Editing an antibody Fv against an archaeal DUF4145 protein

The target is a DUF4145 domain-containing protein from Archaea.

Target sequence: MISEREKVQIFLMEIQDIDDQINKQEHMRALRGMRALIEGLCKEICRINGFKIPENPKIPNLSGTLISNKIIDGHMKSWFDAFYSIANEAAHNVDSGNIIDPRPEMRNGVFNTTIEIGNLLILQLITKI

Starting Fv, numbered sequentially along its heavy (H:) and light (L:) chains: VH: QVQLQQSGAEVKKPGSSVKVSCKASGGTSKTYIVSWVRQAPGQGLEWMGGILPVIDFINYAQKFQGRVTITADESTSTAYMELSSLRSEDTAVYYCAQQPLLLGNLDYWGKGTLVTVSS VL: SYVLTQPPSASGTPGQRVAISCSGSNSKIGFRLVHWYQQLPGAAPKLLIYSNNNRPSGVPDRFSGSNSGTSASLAISRLQSEDEADYYCAALLISKFQLVFGGGTKVTVL

Folding the sequences together gives this model.
């Protein structure tokens, strides 16, 4: 059984892995990692607060639970939904050979915002330790 | 407003160790990282490492890995940086600073601790 | 390891615009949150610009920052004598909460 402290450390190490992937220009791997990170953080926030985890626990449904419980606001929910759409389109386009190269400024915005939201969610977990 | 009080200046011999303290007051949050930055005379700023005290999560700059030890005591709101195997090149002002987890900018700085390494 | 490069010095006369560049060793600094610090003689550094282009309260609007994706820049418009200081860029390595500092730029007001 992993302690609450250890879970937060693991999330921070996952962020380190994503940053390494960005530095190596493994952008699709980084996007997939970010999606998994955000889903994991949302699930953990639900667990520690006793919220019901949705039947289909993907970012749009998880963020819906978090906004209903006032963990996030509407701007953050809109970002989660937009990030999920971008990450899924990128994954599908790579798999099918389609063009998947959003502008570098858009990628930078996605990466930076995702990491900052990840840190915000980690802060929520820390307040429960 | 957060204030960071650092321990006083030290004079050390080569091969010894130094331990600098950094005490926070004025509304310290358990989500702030305490970072250590040094500046040799006439030189630039150099990040050494940082600690998130609430979970004891520590990172060191690769240059200092193996020589620096950063710790924190939450009960006294004090962080410590210990640098071992001192050399004359370690003569510097050592700053502590608080780094919020979200943006990583260094909001609040101590006044610095001069460490002089001389034979 | 990641390295940030700044010019060692810059100068201007009062009223001029001075710009300081900051480039990363992998040329993709646009993935980074870039902060700028001002260090007046004999003082600890202070935050001047954070997250590429944001100005903390109390910092005059003649200081501005940008990140083009290949280079970050600090601009000082309407240069004044009190702007004579050392300026450091820093890039956040988010996953390690590590800041990498540039070598610093000494701004001289002629």
């Amino acid at each position: 059984m992993i302690s609450e402290r250890e879970k937060v450390q693991i999330f921070l190490m996952e962020i380190q892995d994503i940053d390494d992937q960005i530095n190596k220009q493994e952008h699709m791997r980084a996007l997939r990692g970010m999606r998994a990170l955000i889903e994991g953080l949302c699930k953990e926030i639900c667990r520690i607060n006793g919220f019901k985890i949705p039947e289909n626990p993907k970012i749009p449904n998880l963020s819906g639970t978090l906004i209903s419980n006032k963990i996030i606001d509407g701007h953050m929910k809109s970002w989660f939904d937009a990030f999920y759409s971008i990450a899924n389109e990128a994954a599908h386009n790579v798999d099918s050979g389609n063009i998947i190269d959003p502008r570098p400024e858009m990628r930078n915005g996605v990466f930076n915002t995702t990491i900052e939201i990840g840190n915000l969610l980690i802060l929520q977990l820390i307040t429960k330790i | 407003q957060v204030q960071l009080q650092q321990s006083g200046a030290e004079v050390k011999k080569p091969g010894s160790s130094v331990k600098v303290s950094c005490k926070a007051s004025g509304g310290t949050s358990k989500t702030y990282i305490v970072s250590w930055v040094r500046q040799a005379p006439g030189q630039g700023l150099e990040w050494m490492g940082g600690i998130l005290p609430v979970i004891d999560f520590i990172n060191y700059a690769q240059k200092f890995q193996g020589r620096v030890t950063i710790t924190a005591d939450e009960s006294t709101s004090t962080a410590y940086m210990e640098l071992s195997s001192l050399r004359s090149e370690d003569t510097a002002v050592y700053y502590c600073a608080q780094q919020p987890l979200l943006l990583g900018n260094l909001d609040y700085w101590g006044k610095g601790t001069l460490v002089t390494v001389s034979s | 390891s990641y390295v940030l490069t700044q010019p060692p010095s810059a100068s201007g006369t009062p009223g001029q615009r001075v710009a300081i560049s900051c480039s990363g060793s992998n040329s993709k600094i646009g993935f980074r949150l870039v902060h700028w610090y001002q260090q007046l003689p004999g003082a600890a550094p202070k935050l001047l610009i954070y997250s590429n282009n944001n100005r903390p309260s109390g910092v005059p609007d003649r200081f501005s920052g940008s990140n083009s994706g290949t280079s970050a820049s600090l601009a000082i418009s309407r240069l004044q004598s009190e702007d004579e200081a050392d300026y450091y860029c820093a890039a956040l390595l988010i996953s390690k909460f590590q800041l990498v500092f540039g070598g610093g730029t000494k701004v001289t007001v002629l």

Every structure and every verdict on binding here comes from computation, not measurement.

With L:Ile94Leu, in CDR-L3, the predicted affinity of the binder for the target rises. Isoleucine rests against target Ile115 (target residues carry no prefix). Leucine keeps that contact and also meets Asp19, adding a backbone hydrogen bond to it. Nearby, L:Phe97 gains Leu12, while L:Ser95 loses Ile15 and a hydrogen bond to Asp19, and L:Lys96 leaves Gln16. Moving the side-chain branch away from the backbone may let the loop settle more favorably. This mutant becomes the working design.

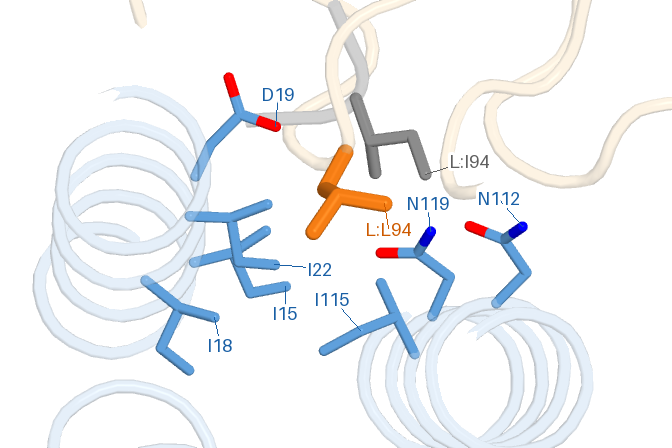
L:Ile94Leu, with the old side chain in gray, the new one in orange, and target residues including Ile15, Asp19 and Ile115 in blue. Dashes in these pictures mark polar contacts in a single prediction; only those that persist from model to model count as bonds in the text.

If you make H:Ile55Phe, L:Leu94Met and L:Ser95Phe in the working design, predicted binding goes down sharply. Beforehand, H:Ile55 in CDR-H2 contacts Arg5, Val8 and Gln9, L:Leu94 contacts Asp19 and Ile115, and L:Ser95 lies against Gln16. The mutant cannot be placed reliably on the target. The added rings may crowd these sites, but no single edit can be blamed, and all are dropped.

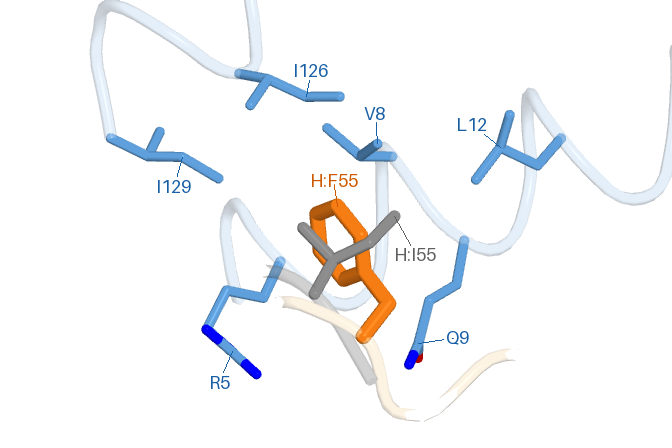
H:Ile55Phe, with target residues including Arg5, Val8 and Gln9.

Here is the takeaway for H:Phe57Thr with L:Lys28Asn: predicted binding improves. In CDR-H2, phenylalanine covers Gln9, Leu12, Met13 and Gln16, whereas threonine only grazes Leu12, and H:Ile55 also loses Arg5. In CDR-L1, a lysine close to the positive Arg107 gives way to a neutral amide that hydrogen-bonds to Asn23. Relieved repulsion and the new bond plausibly outweigh the lost packing, although neither edit is tested alone. Both enter the working design.

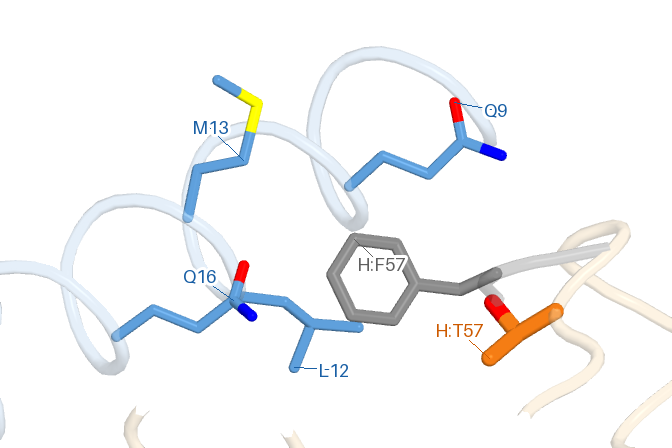
H:Phe57Thr, with target Gln9, Leu12, Met13 and Gln16.

Introducing H:Leu103Thr, L:Arg32Ser and L:Ser95Ala greatly decreases the computed affinity. In the working design, H:Leu103 of CDR-H3 lies against Glu116 and Asn119, and L:Arg32 of CDR-L1 forms a salt bridge with Asp19 and a hydrogen bond with Asn23. L:Ser95 now hydrogen-bonds to Gln16 and Asp19. The mutant's placement is uncertain, but losing nonpolar bulk, a charge and a hydroxyl together probably undermines these contacts. The edits are discarded.

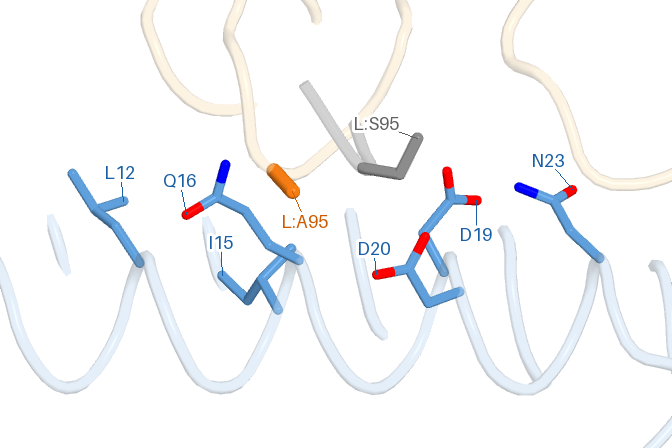
L:Ser95Ala laid onto the earlier design's pose, with target residues including Gln16, Asp19 and Asp20.

Here is the call for L:Gly30Pro: modelled binding is far down. This CDR-L1 glycine lightly brushes Asn108 and Asn112, and proline brushes only Asn108, while H:Ile55 regains Arg5. Such small changes do not explain the loss. Proline restricts the backbone and lacks an amide hydrogen, so it may disfavor the shape this loop needs. Glycine stays.

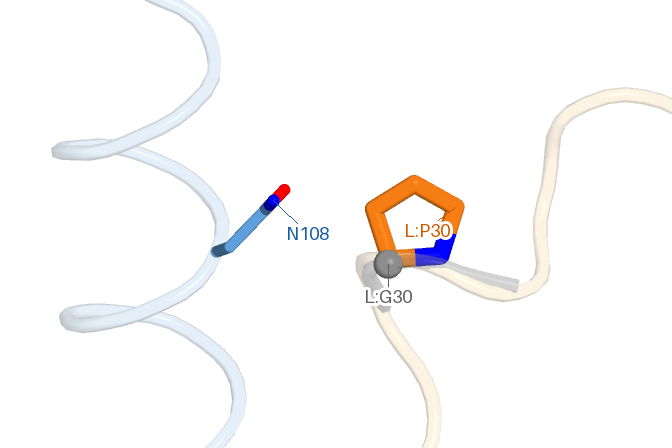
L:Gly30Pro, with target Asn108.

With H:Leu101Trp, in CDR-H3, the expected affinity falls steeply. Leucine contacts Leu12, whereas tryptophan lies against Leu123. H:Ile55 recovers Arg5, but H:Leu102 loses Gly118, H:Leu103 loses Glu116 and L:Phe31 loses Arg107. The large indole seems to fit only by shifting the binder at the expense of contacts on both chains. The working design keeps leucine.

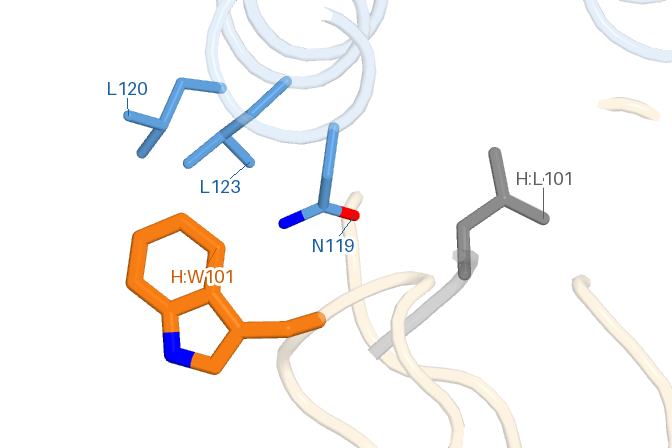
H:Leu101Trp, with the old binder laid onto the new pose beside target Asn119, Leu120 and Leu123.

If you make L:Leu93Tyr in CDR-L3, predicted binding stays about where it was. Both side chains make only glancing contact with Asp19. The position apparently has room for a ring but offers it little to interact with, and the edit is not carried forward.

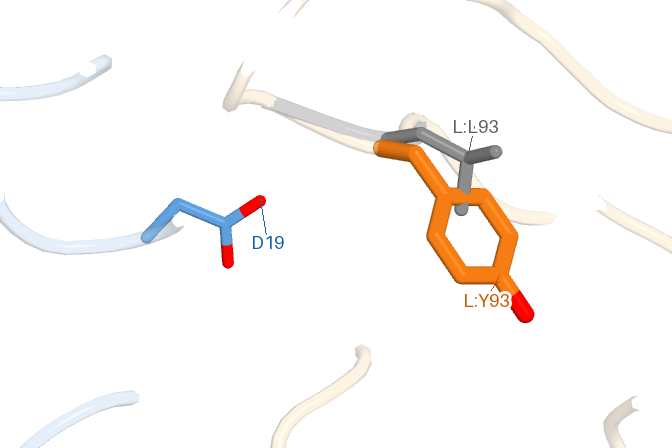
L:Leu93Tyr, with target Asp19.

The takeaway for H:Asp56Glu, L:Asn28Ser and L:Lys96Leu is that computed binding deteriorates badly. Beforehand, H:Asp56 skims Arg5 and Gln9, L:Lys96 skims Gln16, and L:Asn28 hydrogen-bonds to Asn23. No dependable arrangement emerges for the mutant. Serine may be too short to reach Asn23, but the old contacts hardly account for so large a drop. None of the edits is kept.

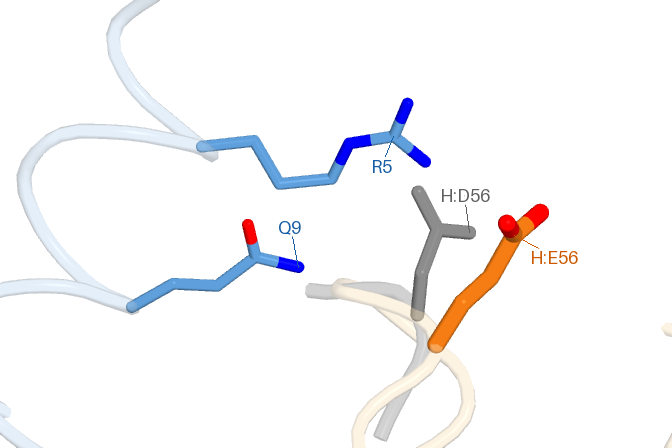
H:Asp56Glu, with target Arg5 and Gln9.

Introducing L:Leu33Tyr and L:Ser51Asn strongly decreases the predicted affinity. The CDR-L1 leucine sits against Asn112 and Ile115, while tyrosine meets Glu116 instead. In CDR-L2, serine's faint contact with Glu116 disappears. The heavy chain shifts too, gaining contacts with Arg5, Gln9 and Leu123 but losing others with Leu12, Ile126 and Ile129. The larger ring may tilt the binder, though its effect is not isolated. Both edits are dropped.

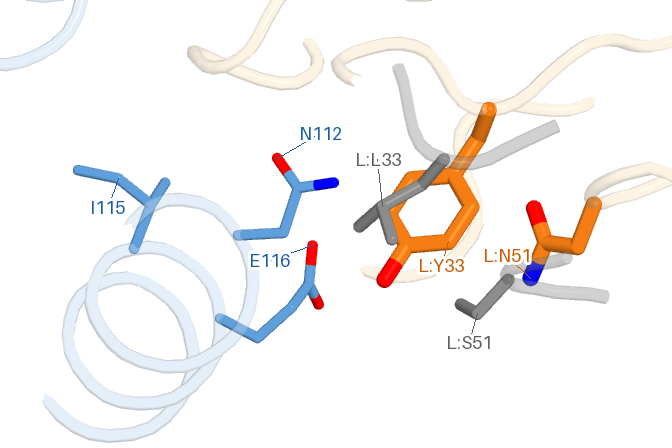
L:Leu33Tyr and L:Ser51Asn, with target Asn112, Ile115 and Glu116.

For H:Leu102Tyr with L:Arg32Leu, the call is that expected binding is down by a wide margin. H:Leu102 fits against Ile15, Gly118 and Asn119, with a backbone hydrogen bond to Asn119. Gly118 has no side chain and probably leaves a hollow that suits leucine better than tyrosine. Meanwhile, leucine cannot reproduce the polar bonds of L:Arg32 to Asp19 and Asn23. Either edit could be responsible, and the mutant's contacts are unresolved. The working design is unchanged.

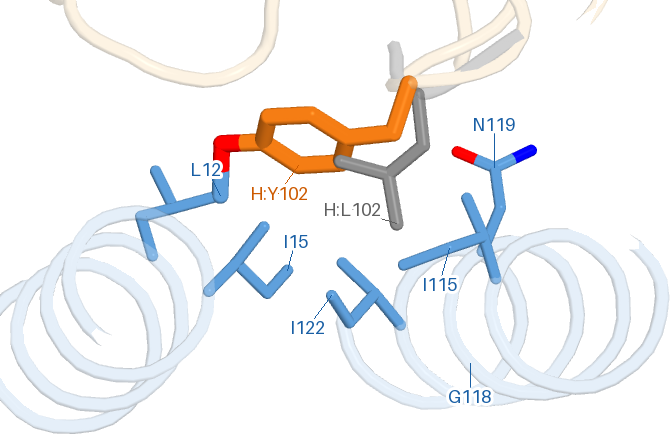
H:Leu102Tyr, with target residues including Ile15, Gly118 and Asn119.

With L:Phe31Leu, L:Leu94Ser and L:Phe97Tyr, the modelled affinity falls a long way. L:Phe31 in CDR-L1 nestles among Ile22, Arg107, Asn108 and Phe111. L:Leu94 covers Ile15, Asp19 and Ile115, and L:Phe97 covers Leu12 and Gln16. The mutant gives no trustworthy complex, but each edit makes a contacting side chain smaller or more polar, which likely weakens hydrophobic packing. All are set aside.

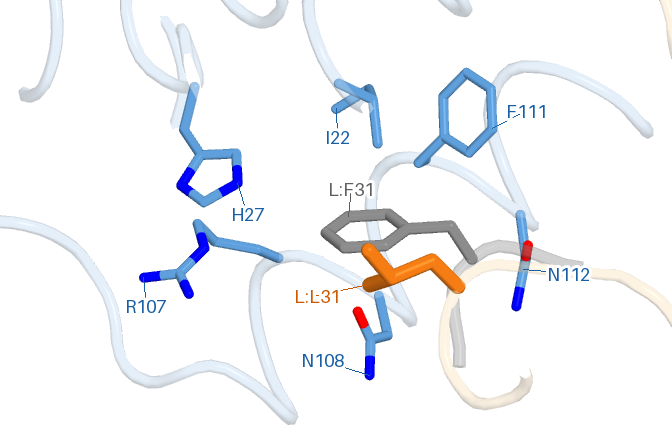
L:Phe31Leu laid onto the earlier design's pose, with target residues including Ile22, Arg107, Asn108 and Phe111.

If you make H:Val54Ile, L:Ser95Lys and L:Phe97Ser, computed binding goes down heavily. In CDR-H2, isoleucine keeps valine's contacts with Ile126 and Ile129 but loses the backbone hydrogen bond to Arg5, although H:Ile55 again touches that residue. L:Lys95 merely grazes Asp19 and Asp20, giving up serine's hydrogen bonds to Gln16 and Asp19. L:Ser97 loses Leu12, and L:Leu94 loses its backbone bond to Asp19. CDR-L3 appears to loosen, with no salt bridge from the lysine to compensate. The edits are discarded.

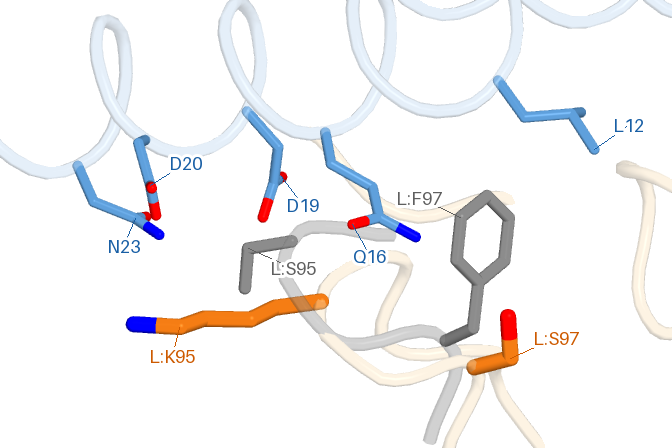
L:Ser95Lys and L:Phe97Ser, with target residues including Leu12, Gln16, Asp19 and Asp20.

Here is the takeaway for H:Ser29Leu, H:Ile55Leu and H:Pro100Ala: predicted binding improves. H:Leu55 retains Val8 and the backbone hydrogen bond to Gln9 while exchanging Ile126 for Arg5. Neither residue at H:29 in CDR-H1 holds a lasting target contact, and H:Ala100 loses proline's slight touch on Asn119. Next to it, H:Leu101 moves from Leu12 to Ile122 and Leu123, while H:Thr31 loses Ile126 and L:Leu33 loses Ile115. Removing proline may free CDR-H3 to lie better on the nonpolar helix face, but the credit cannot be divided. All three edits join the working design.

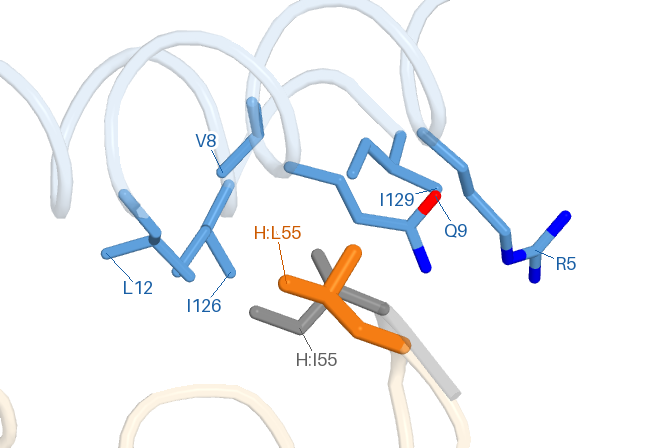
H:Ile55Leu, with target residues including Arg5, Val8, Gln9 and Ile126.

Introducing H:Leu102Tyr, H:Leu103Phe and L:Leu33Thr severely decreases the expected affinity. The heavy-chain leucines together cover Ile15, Glu116, Gly118 and Asn119, and L:Leu33 contacts Asn112. Where the mutant sits is unclear. Both mutants containing H:Tyr102 fare poorly, which is consistent with crowding near Gly118, although each carries other edits. The leucines stay.

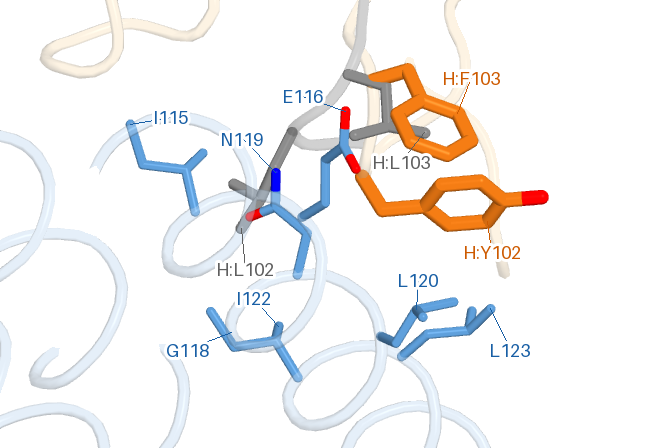
H:Leu102Tyr and H:Leu103Phe, with target residues including Glu116, Gly118 and Asn119.

The call for L:Ser51Arg is that predicted binding is essentially flat. Serine scarcely reaches Glu116, whereas arginine lies against it and forms a salt bridge. The cost of ordering a long side chain and pulling water from both charges may cancel the benefit. The edit is not adopted.

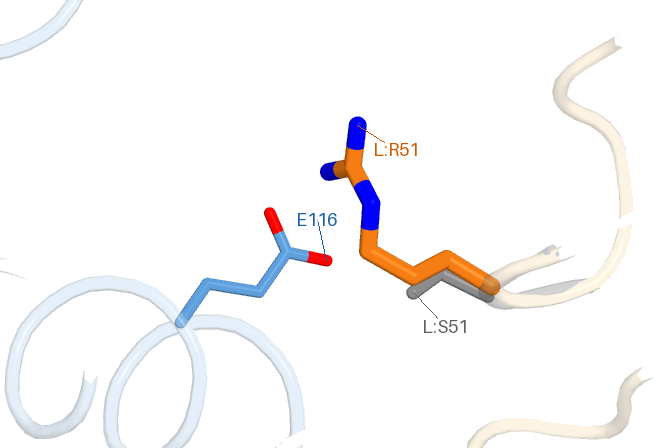
L:Ser51Arg, with target Glu116.

The best design overall carries H:Ser29Leu, H:Ile55Leu, H:Phe57Thr, H:Pro100Ala, L:Lys28Asn and L:Ile94Leu. It is predicted to bind far better than the starting Fv, and its interface is modelled with confidence.

Final sequence: VH: QVQLQQSGAEVKKPGSSVKVSCKASGGTLKTYIVSWVRQAPGQGLEWMGGILPVLDTINYAQKFQGRVTITADESTSTAYMELSSLRSEDTAVYYCAQQALLLGNLDYWGKGTLVTVSS VL: SYVLTQPPSASGTPGQRVAISCSGSNSNIGFRLVHWYQQLPGAAPKLLIYSNNNRPSGVPDRFSGSNSGTSASLAISRLQSEDEADYYCAALLLSKFQLVFGGGTKVTVL

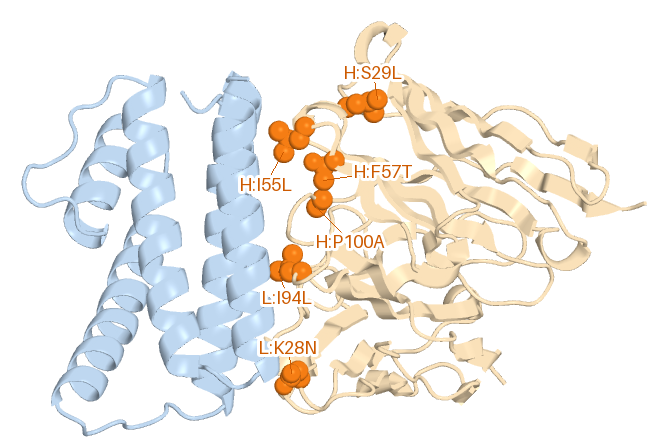
The whole final complex, with the target in pale blue, the binder in pale orange, and side chains that differ from the start as orange spheres.

Against this target, the predictions favor medium-sized aliphatic side chains along the helices. H:Val54 covers Ile126 and Ile129, H:Leu55 covers Arg5 and Val8, and H:Leu101, H:Leu102 and H:Leu103 follow the helix from Glu116 to Leu123. At L:94, leucine is preferred to isoleucine, the only gain traced to a single edit. The favored design also keeps aromatic rings at L:Phe31, beside Ile22 and Phe111, and at L:Phe97, beside Leu12.

The favored polar contacts center on Asp19, which takes a salt bridge from L:Arg32 and backbone hydrogen bonds from L:Leu94 and the small L:Ser95. Neutral asparagine at L:28 and threonine at H:57 are favored as a pair. The predictions argue directly against proline at L:30 and tryptophan at H:101. Less directly, since the edits come in groups, they argue against new rings at H:55, H:102, H:103 or L:33, bulk at L:95, and removal of L:Arg32. A ring at L:93 or an added salt bridge from L:51 is tolerated but brings no predicted gain.